# Designing a nanobody against a PTS sugar transporter

The target is the N-acetylmuramic acid-specific EIIBC component of the phosphotransferase system (PTS) from Enterobacteriaceae, possibly just one domain of it. Its site combines helical residues (E18 to N20, R79, V80, I82 to A84, P89, D91), strand residue L22 and loop residues (I21, Q36, G86 to K88).

Target sequence: MDKTAALASDILRGIGGEQNILRLENCMTRVRVEVQDDSQLDIPRLKALPGVSGYVKQGEQHQLIVGPGKAAQVVDAMRVQIAAGGVKPDDAMARTKIRGESEV

Starting nanobody: QVQLVESGGGLVQAGGSLRLSCTASGRTFSIYSMAWFRQAPGKEREFLATVFWSDGATYYMDSVKGRFTISRDKGKNTVYLQMDSLKPEDTAVYYCTALALEGGLRHYWGQGTQVTVSS

Predicted complex (target, then binder):
């Protein structure tokens, strides 16, 4: 359970964060992402992640091979982490606190 | 640039229901997802639920699963939160958020709407 969330978090970090994402999707075996700035990808780190068996770039799309049935789970976790990770602008100088689902 | 306007907050008795709405507007943007957060007095901000625009996929935190339902109307750029079986502990300011594609994914926040659940 936590392995999928950890992999999702590590992939998000390795592709330059949510602000670098243009498109995020999956097929049966691959996490597929298009990004604004390819230079923000840490490809060696991504290839070394537990659960990533390969990396391929086809056109503008970066693909992480994670195996059958895992790609959708990882993308779902990434989707939740992106949606939950937003920081409200602070008019009162209050600090933002981290909760369990958001580890950036 | 995207503006979000929440509506539908108010005072309701415990056990009651309330429906929040939030409409996104602004110059050129594509909605990727919309979500709801809340912040109760003296507590940290809490993510509640999100819906993704392209496929309608929904995700809920356990604290509200089964009682709250998120939905969207793509044609109106509007997200809804149906809140049923409300408890005094649900009293909070509810914030709408959007994740919009403007070059990359950018988060936007509404001003919030107060929900007060009396016992």

All structures and outcomes here are computed, not measured. Numbering runs sequentially along each chain, with no antibody numbering scheme. Each step makes substitutions in the baseline, the best binder so far.

Step 1. Q: Would Y to F at position 32 and L to V at position 101 be expected to raise or lower binding? A: Raise it, and both enter the baseline. In CDR1, Y32 only grazes target L24, whereas F32, lacking the hydroxyl, packs against the target's nonpolar I21 and L24. In CDR3, the shorter V101 eases off target L22. Neither substitution can take sole credit.

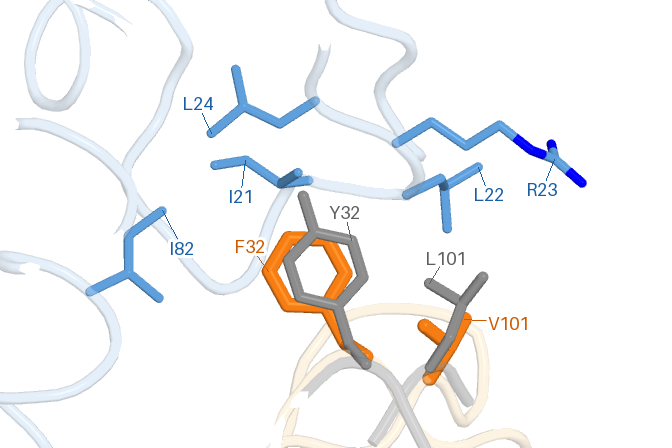
Y to F at 32 and L to V at 101 near target I21, L22 and L24, with old side chains gray, new ones orange and target residues blue. Each close-up shows one of several predicted models, with close polar atoms joined by dashes; the text goes by what most predictions agree on, which may be fewer bonds.

Step 2. Q: Does F to E at position 52 make the modelled association less stable? A: Yes, much less. CDR2's F52 lies against target R79, and with glutamate no reliable pose emerges. An opposite charge looks attractive, but this arginine, already paired with binder D55, seems to prefer an aromatic face here.

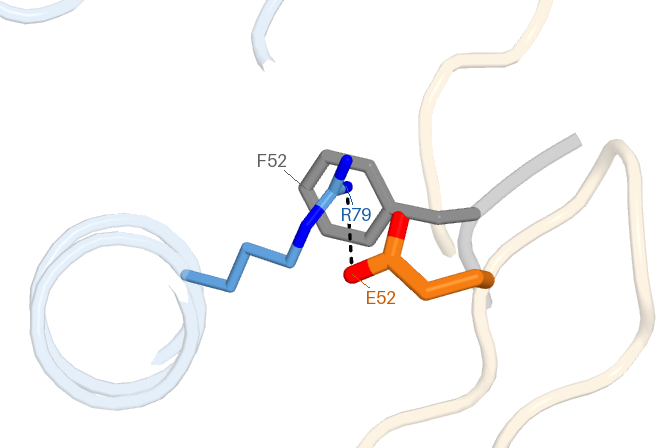
F to E at 52, beside target R79.

Step 3. Q: Do T to V at position 50 and G to T at position 104 push predicted affinity up or down? A: Far down. In CDR2, V50 keeps threonine's contact with target A83. In CDR3, G104's backbone hydrogen bond to target Q36 disappears, and T104 merely brushes Q19. The binder shifts, and its Y59 loses hydrogen bonds to target D76 and R79. Either substitution could be responsible.

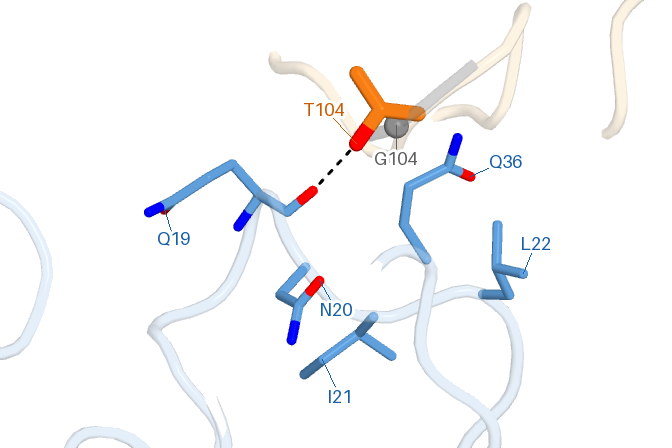
G to T at 104, near target Q19, I21 and Q36.

Step 4. Q: Is the variant with G to D at position 56 predicted to bind worse? A: No, better, so it becomes the baseline. Neither residue makes lasting target contact from this CDR2 position. Framework R45 gains a hydrogen bond to target G86's backbone, but any link to the substitution is indirect.

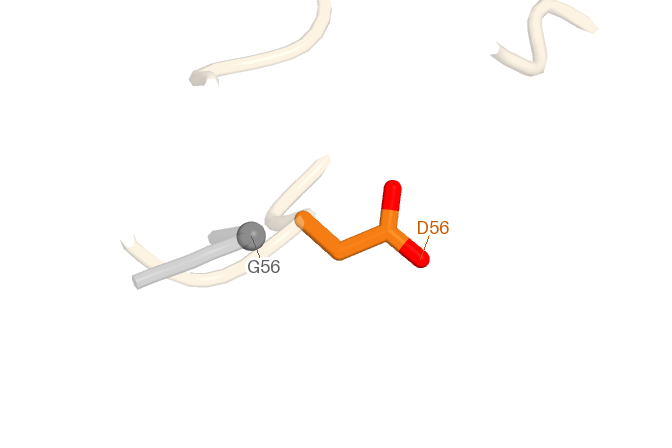
G to D at 56, with no target residue close enough to draw.

Step 5. Q: Should we expect the target to be held less tightly after G to K at position 104? A: Yes, far less. Glycine sits lightly against target E18, Q19, I21, L22 and Q36. Lysine skims only Q19 and Q36, and neighboring binder L105 stops packing against E18. This turn may need glycine's small size or flexibility.

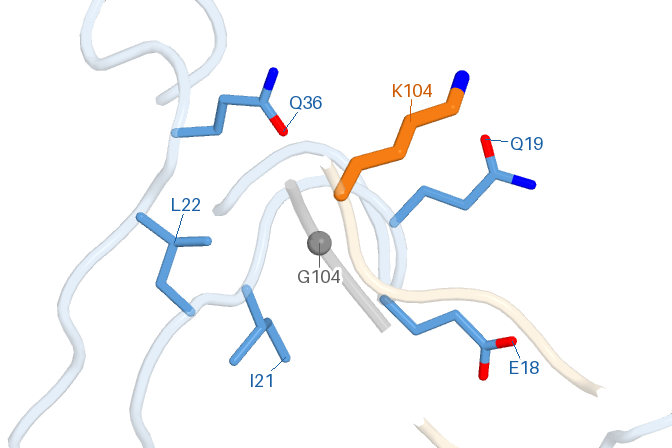
G to K at 104, near target E18, Q19 and Q36.

Step 6. Q: Would L to F at position 105 raise or lower predicted binding? A: Lower it. CDR3's L105 packs against target E18, I21 and I82 and forms backbone-to-backbone hydrogen bonds with E18 and I21. Phenylalanine keeps the packing but loses the bonds, perhaps because its ring holds the chains apart.

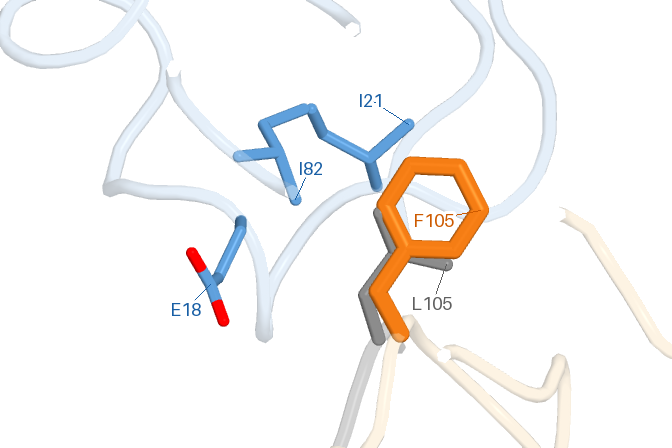
L to F at 105, among target E18, I21 and I82.

Step 7. Q: Does Y to I at position 59 destabilize the computed complex? A: Yes, greatly. In this baseline, CDR2's Y59 rests on target V80. Isoleucine reaches both V80 and D76, but binder L105 loses its packing on target E18 and W109 its hydrogen bond to target V87's backbone. A branched side chain apparently cannot stand in for the flat phenol.

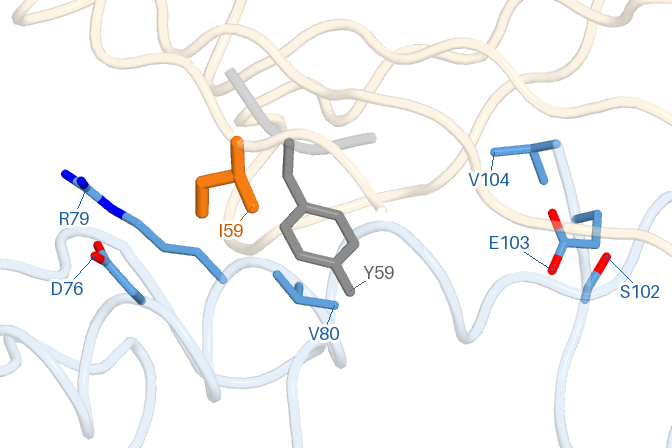
Y to I at 59, near target D76, R79 and V80.

Step 8. Q: Which way do S to H at position 33 and Y to T at position 59 move predicted affinity? A: Sharply down. CDR1's S33 just touches target A83 and Y59 rests on V80, but the variant has no dependable pose. Losing the tyrosine is a plausible cause, though histidine might also crowd the interface.

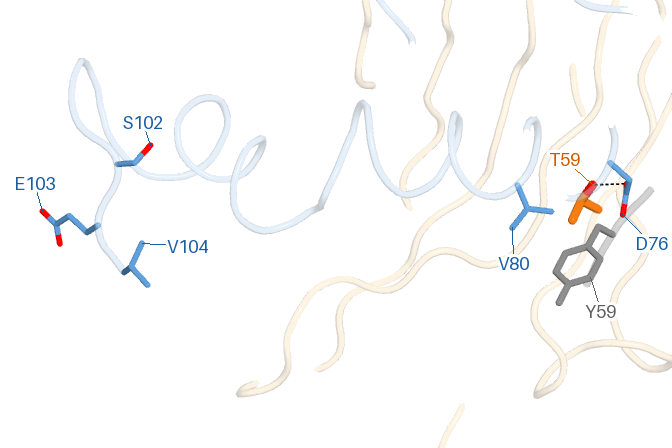
Y to T at 59, near target D76 and V80.

Step 9. Q: Is binding predicted to be worse with F to S at position 29 and L to E at position 99? A: Yes, worse. Position 29, in CDR1, has no stable target contact either way. CDR3's L99 packs against target I82 and A83, which glutamate hardly reaches. A charge probably suits that nonpolar patch poorly, although this pair alone cannot show it.

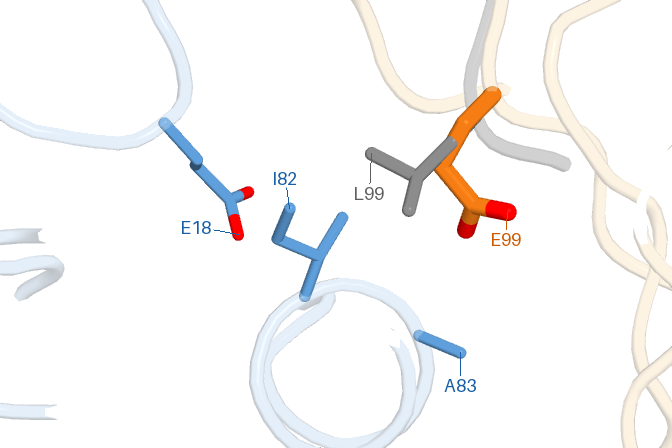
L to E at 99, near target E18, I82 and A83.

Step 10. Q: Will the modelled grip loosen after G to P at position 104? A: Yes, it loosens. Proline trades glycine's spread of light contacts for packing on target Q36. The binder repositions, and its L105 again loses packing on target E18. Like threonine and lysine, proline restricts the backbone more than glycine does, a possible shared cause.

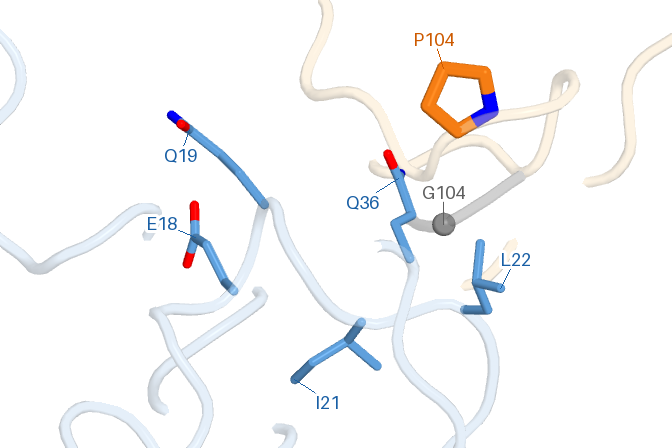
G to P at 104, near target Q19, L22 and Q36.

Step 11. Q: Is L to P at position 105 expected to raise or lower binding? A: Lower it a great deal. Proline has no amide hydrogen to donate, and leucine's backbone bonds to target E18 and I21 vanish. The pose changes, leaving P105 against target Q19 and L22 and pulling binder L99 off target I82.

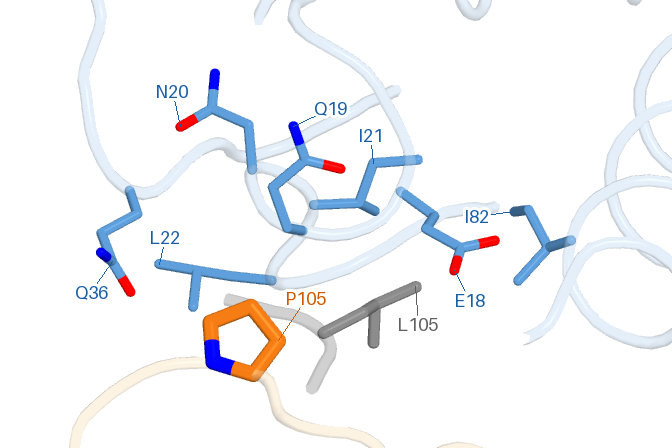
L to P at 105, near target Q19, I21 and L22.

Step 12. Q: Does F to S at position 29, by itself, make the predicted association less stable? A: No, more stable, and it joins the baseline. Neither residue engages the target steadily, and binder R45 even loses its bond to target G86, so contacts do not explain the gain. The result does point to glutamate 99 as the liability in step 9.

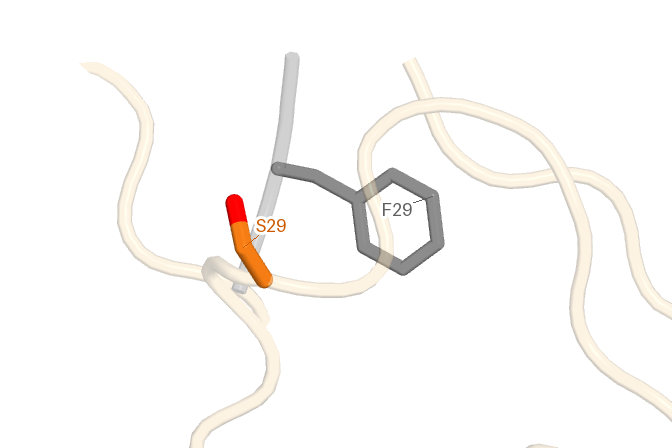
F to S at 29, with the old binder overlaid on the new pose and no target residue close enough to draw.

Step 13. Q: Does E to D at position 102 send computed affinity up or down? A: Neither, it seems, so the baseline stays. Both acids lack lasting target contact from this CDR3 position. Binder G104 and R106 gain hydrogen bonds to target Q36 and Q19, respectively, without evident benefit.

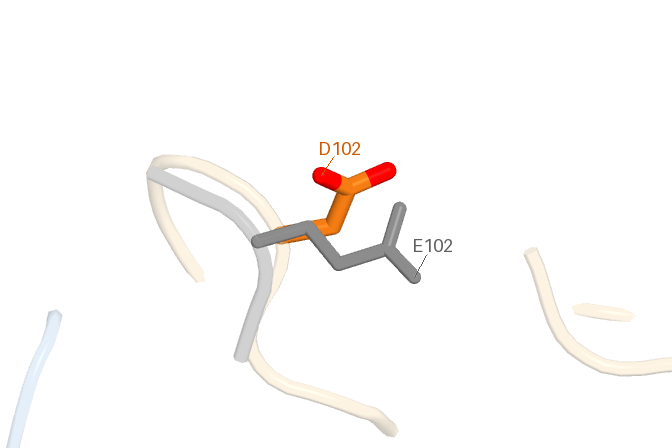
E to D at 102, with no target residue close enough to draw.

Step 14. Q: Is the variant with T to M at position 50 and L to H at position 99 expected to bind worse? A: Yes, far worse. M50 adds target R79 to threonine's contact with A83. H99 keeps leucine's packing and hydrogen-bonds to target E18 and the I82 backbone. But the binder moves, its H107 loses a bond to target E18, and its F32 and F52 leave target R79 and V80, respectively. The new contacts may displace better ones, with either substitution to blame.

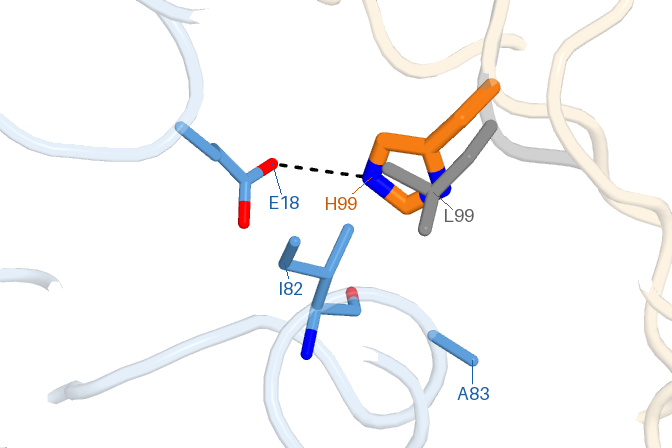
L to H at 99, near target E18, I82 and A83.

Step 15. Q: Is the target predicted to be bound less tightly after G to K at position 103? A: No, about equally, and the baseline is unchanged. This CDR3 glycine grazes target Q19, L22 and Q36, and lysine still grazes both glutamines. Unlike position 104, it appears to have room for a long side chain.

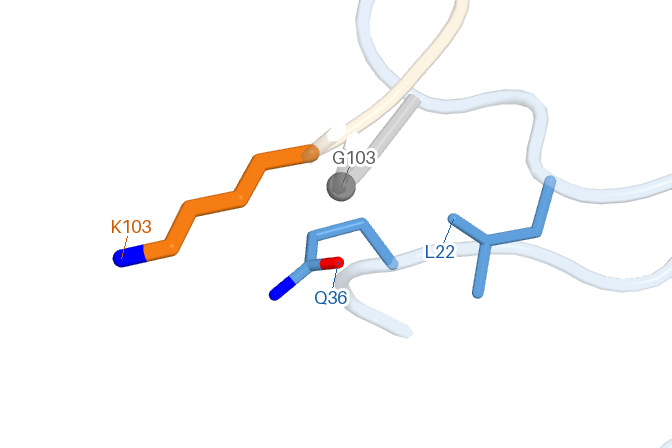
G to K at 103, near target L22 and Q36.

Step 16. Q: Would S to R at position 54 and L to V at position 105 raise or lower modelled binding? A: Lower it steeply. CDR2's S54 sits at the edge of target R79, while L105 anchors CDR3 to target E18, I21 and I82. The variant finds no convincing pose. Repulsion between arginines and valine's shorter reach are both plausible, and cannot be separated here.

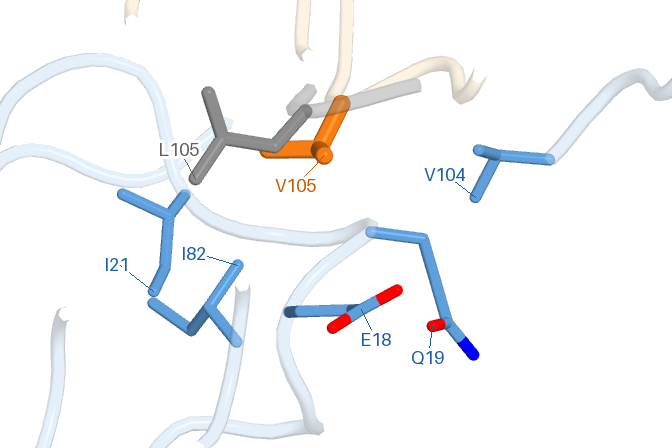
L to V at 105, near target E18, I21 and I82.

Step 17. Q: Does Y to D at position 59 leave the predicted complex less stable? A: Yes, much less. Tyrosine's packing on target V80 gives way to no consistent contact. The binder shifts, and its F47 and L99 come off target A83. As with isoleucine and threonine, the missing phenol ring is a likely factor.

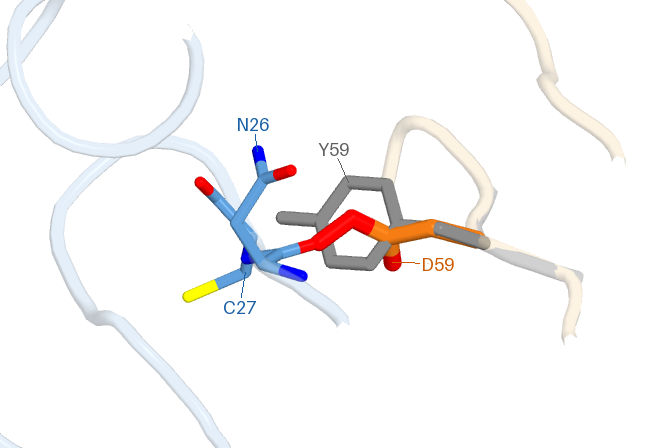
Y to D at 59 with target N26 and C27, the old binder overlaid on the new pose.

The best design is the step 12 baseline, carrying F to S at 29, Y to F at 32, G to D at 56 and L to V at 101. It is predicted to bind far better than the start, with a confidently modelled interface.

Final nanobody: QVQLVESGGGLVQAGGSLRLSCTASGRTSSIFSMAWFRQAPGKEREFLATVFWSDDATYYMDSVKGRFTISRDKGKNTVYLQMDSLKPEDTAVYYCTALAVEGGLRHYWGQGTQVTVSS

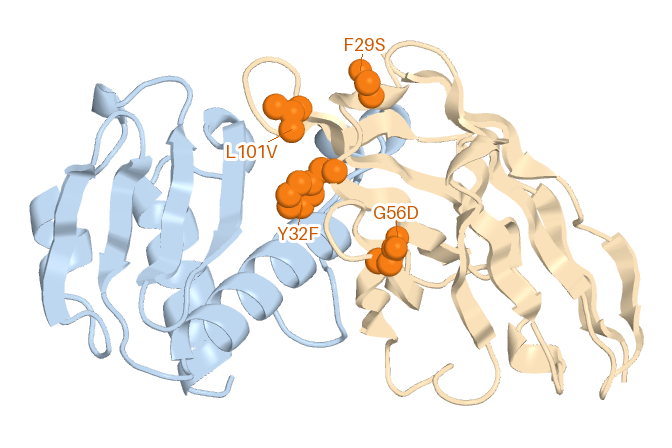
The final complex, with the target pale blue, the binder pale orange and side chains that differ from the start as orange spheres.

## What this target wants

The predictions favor aromatic cover for target R79 and V80, supplied by binder F32, F52 and Y59, with D55 forming a salt bridge to R79. Target I82 to A84 take largely nonpolar partners: binder F37, F47, T50 and L99. In CDR3, the models favor glycine at 104 and leucine at 105, which fits against target E18, I21 and I82 while allowing backbone pairing. Binder H107 bonds to target E18 and the I82 backbone, while framework R45, Y95 and W109 cover target G86 to K88, though these four positions are never varied.

The predictions argue against acids at binder positions 52, 59 and 99, a ring or proline at 105, and replacing Y59 or G104. Positions 102 and 103 tolerate the substitutions tried, and polar residues at 29 and 56 improve predicted binding without steadily touching the target.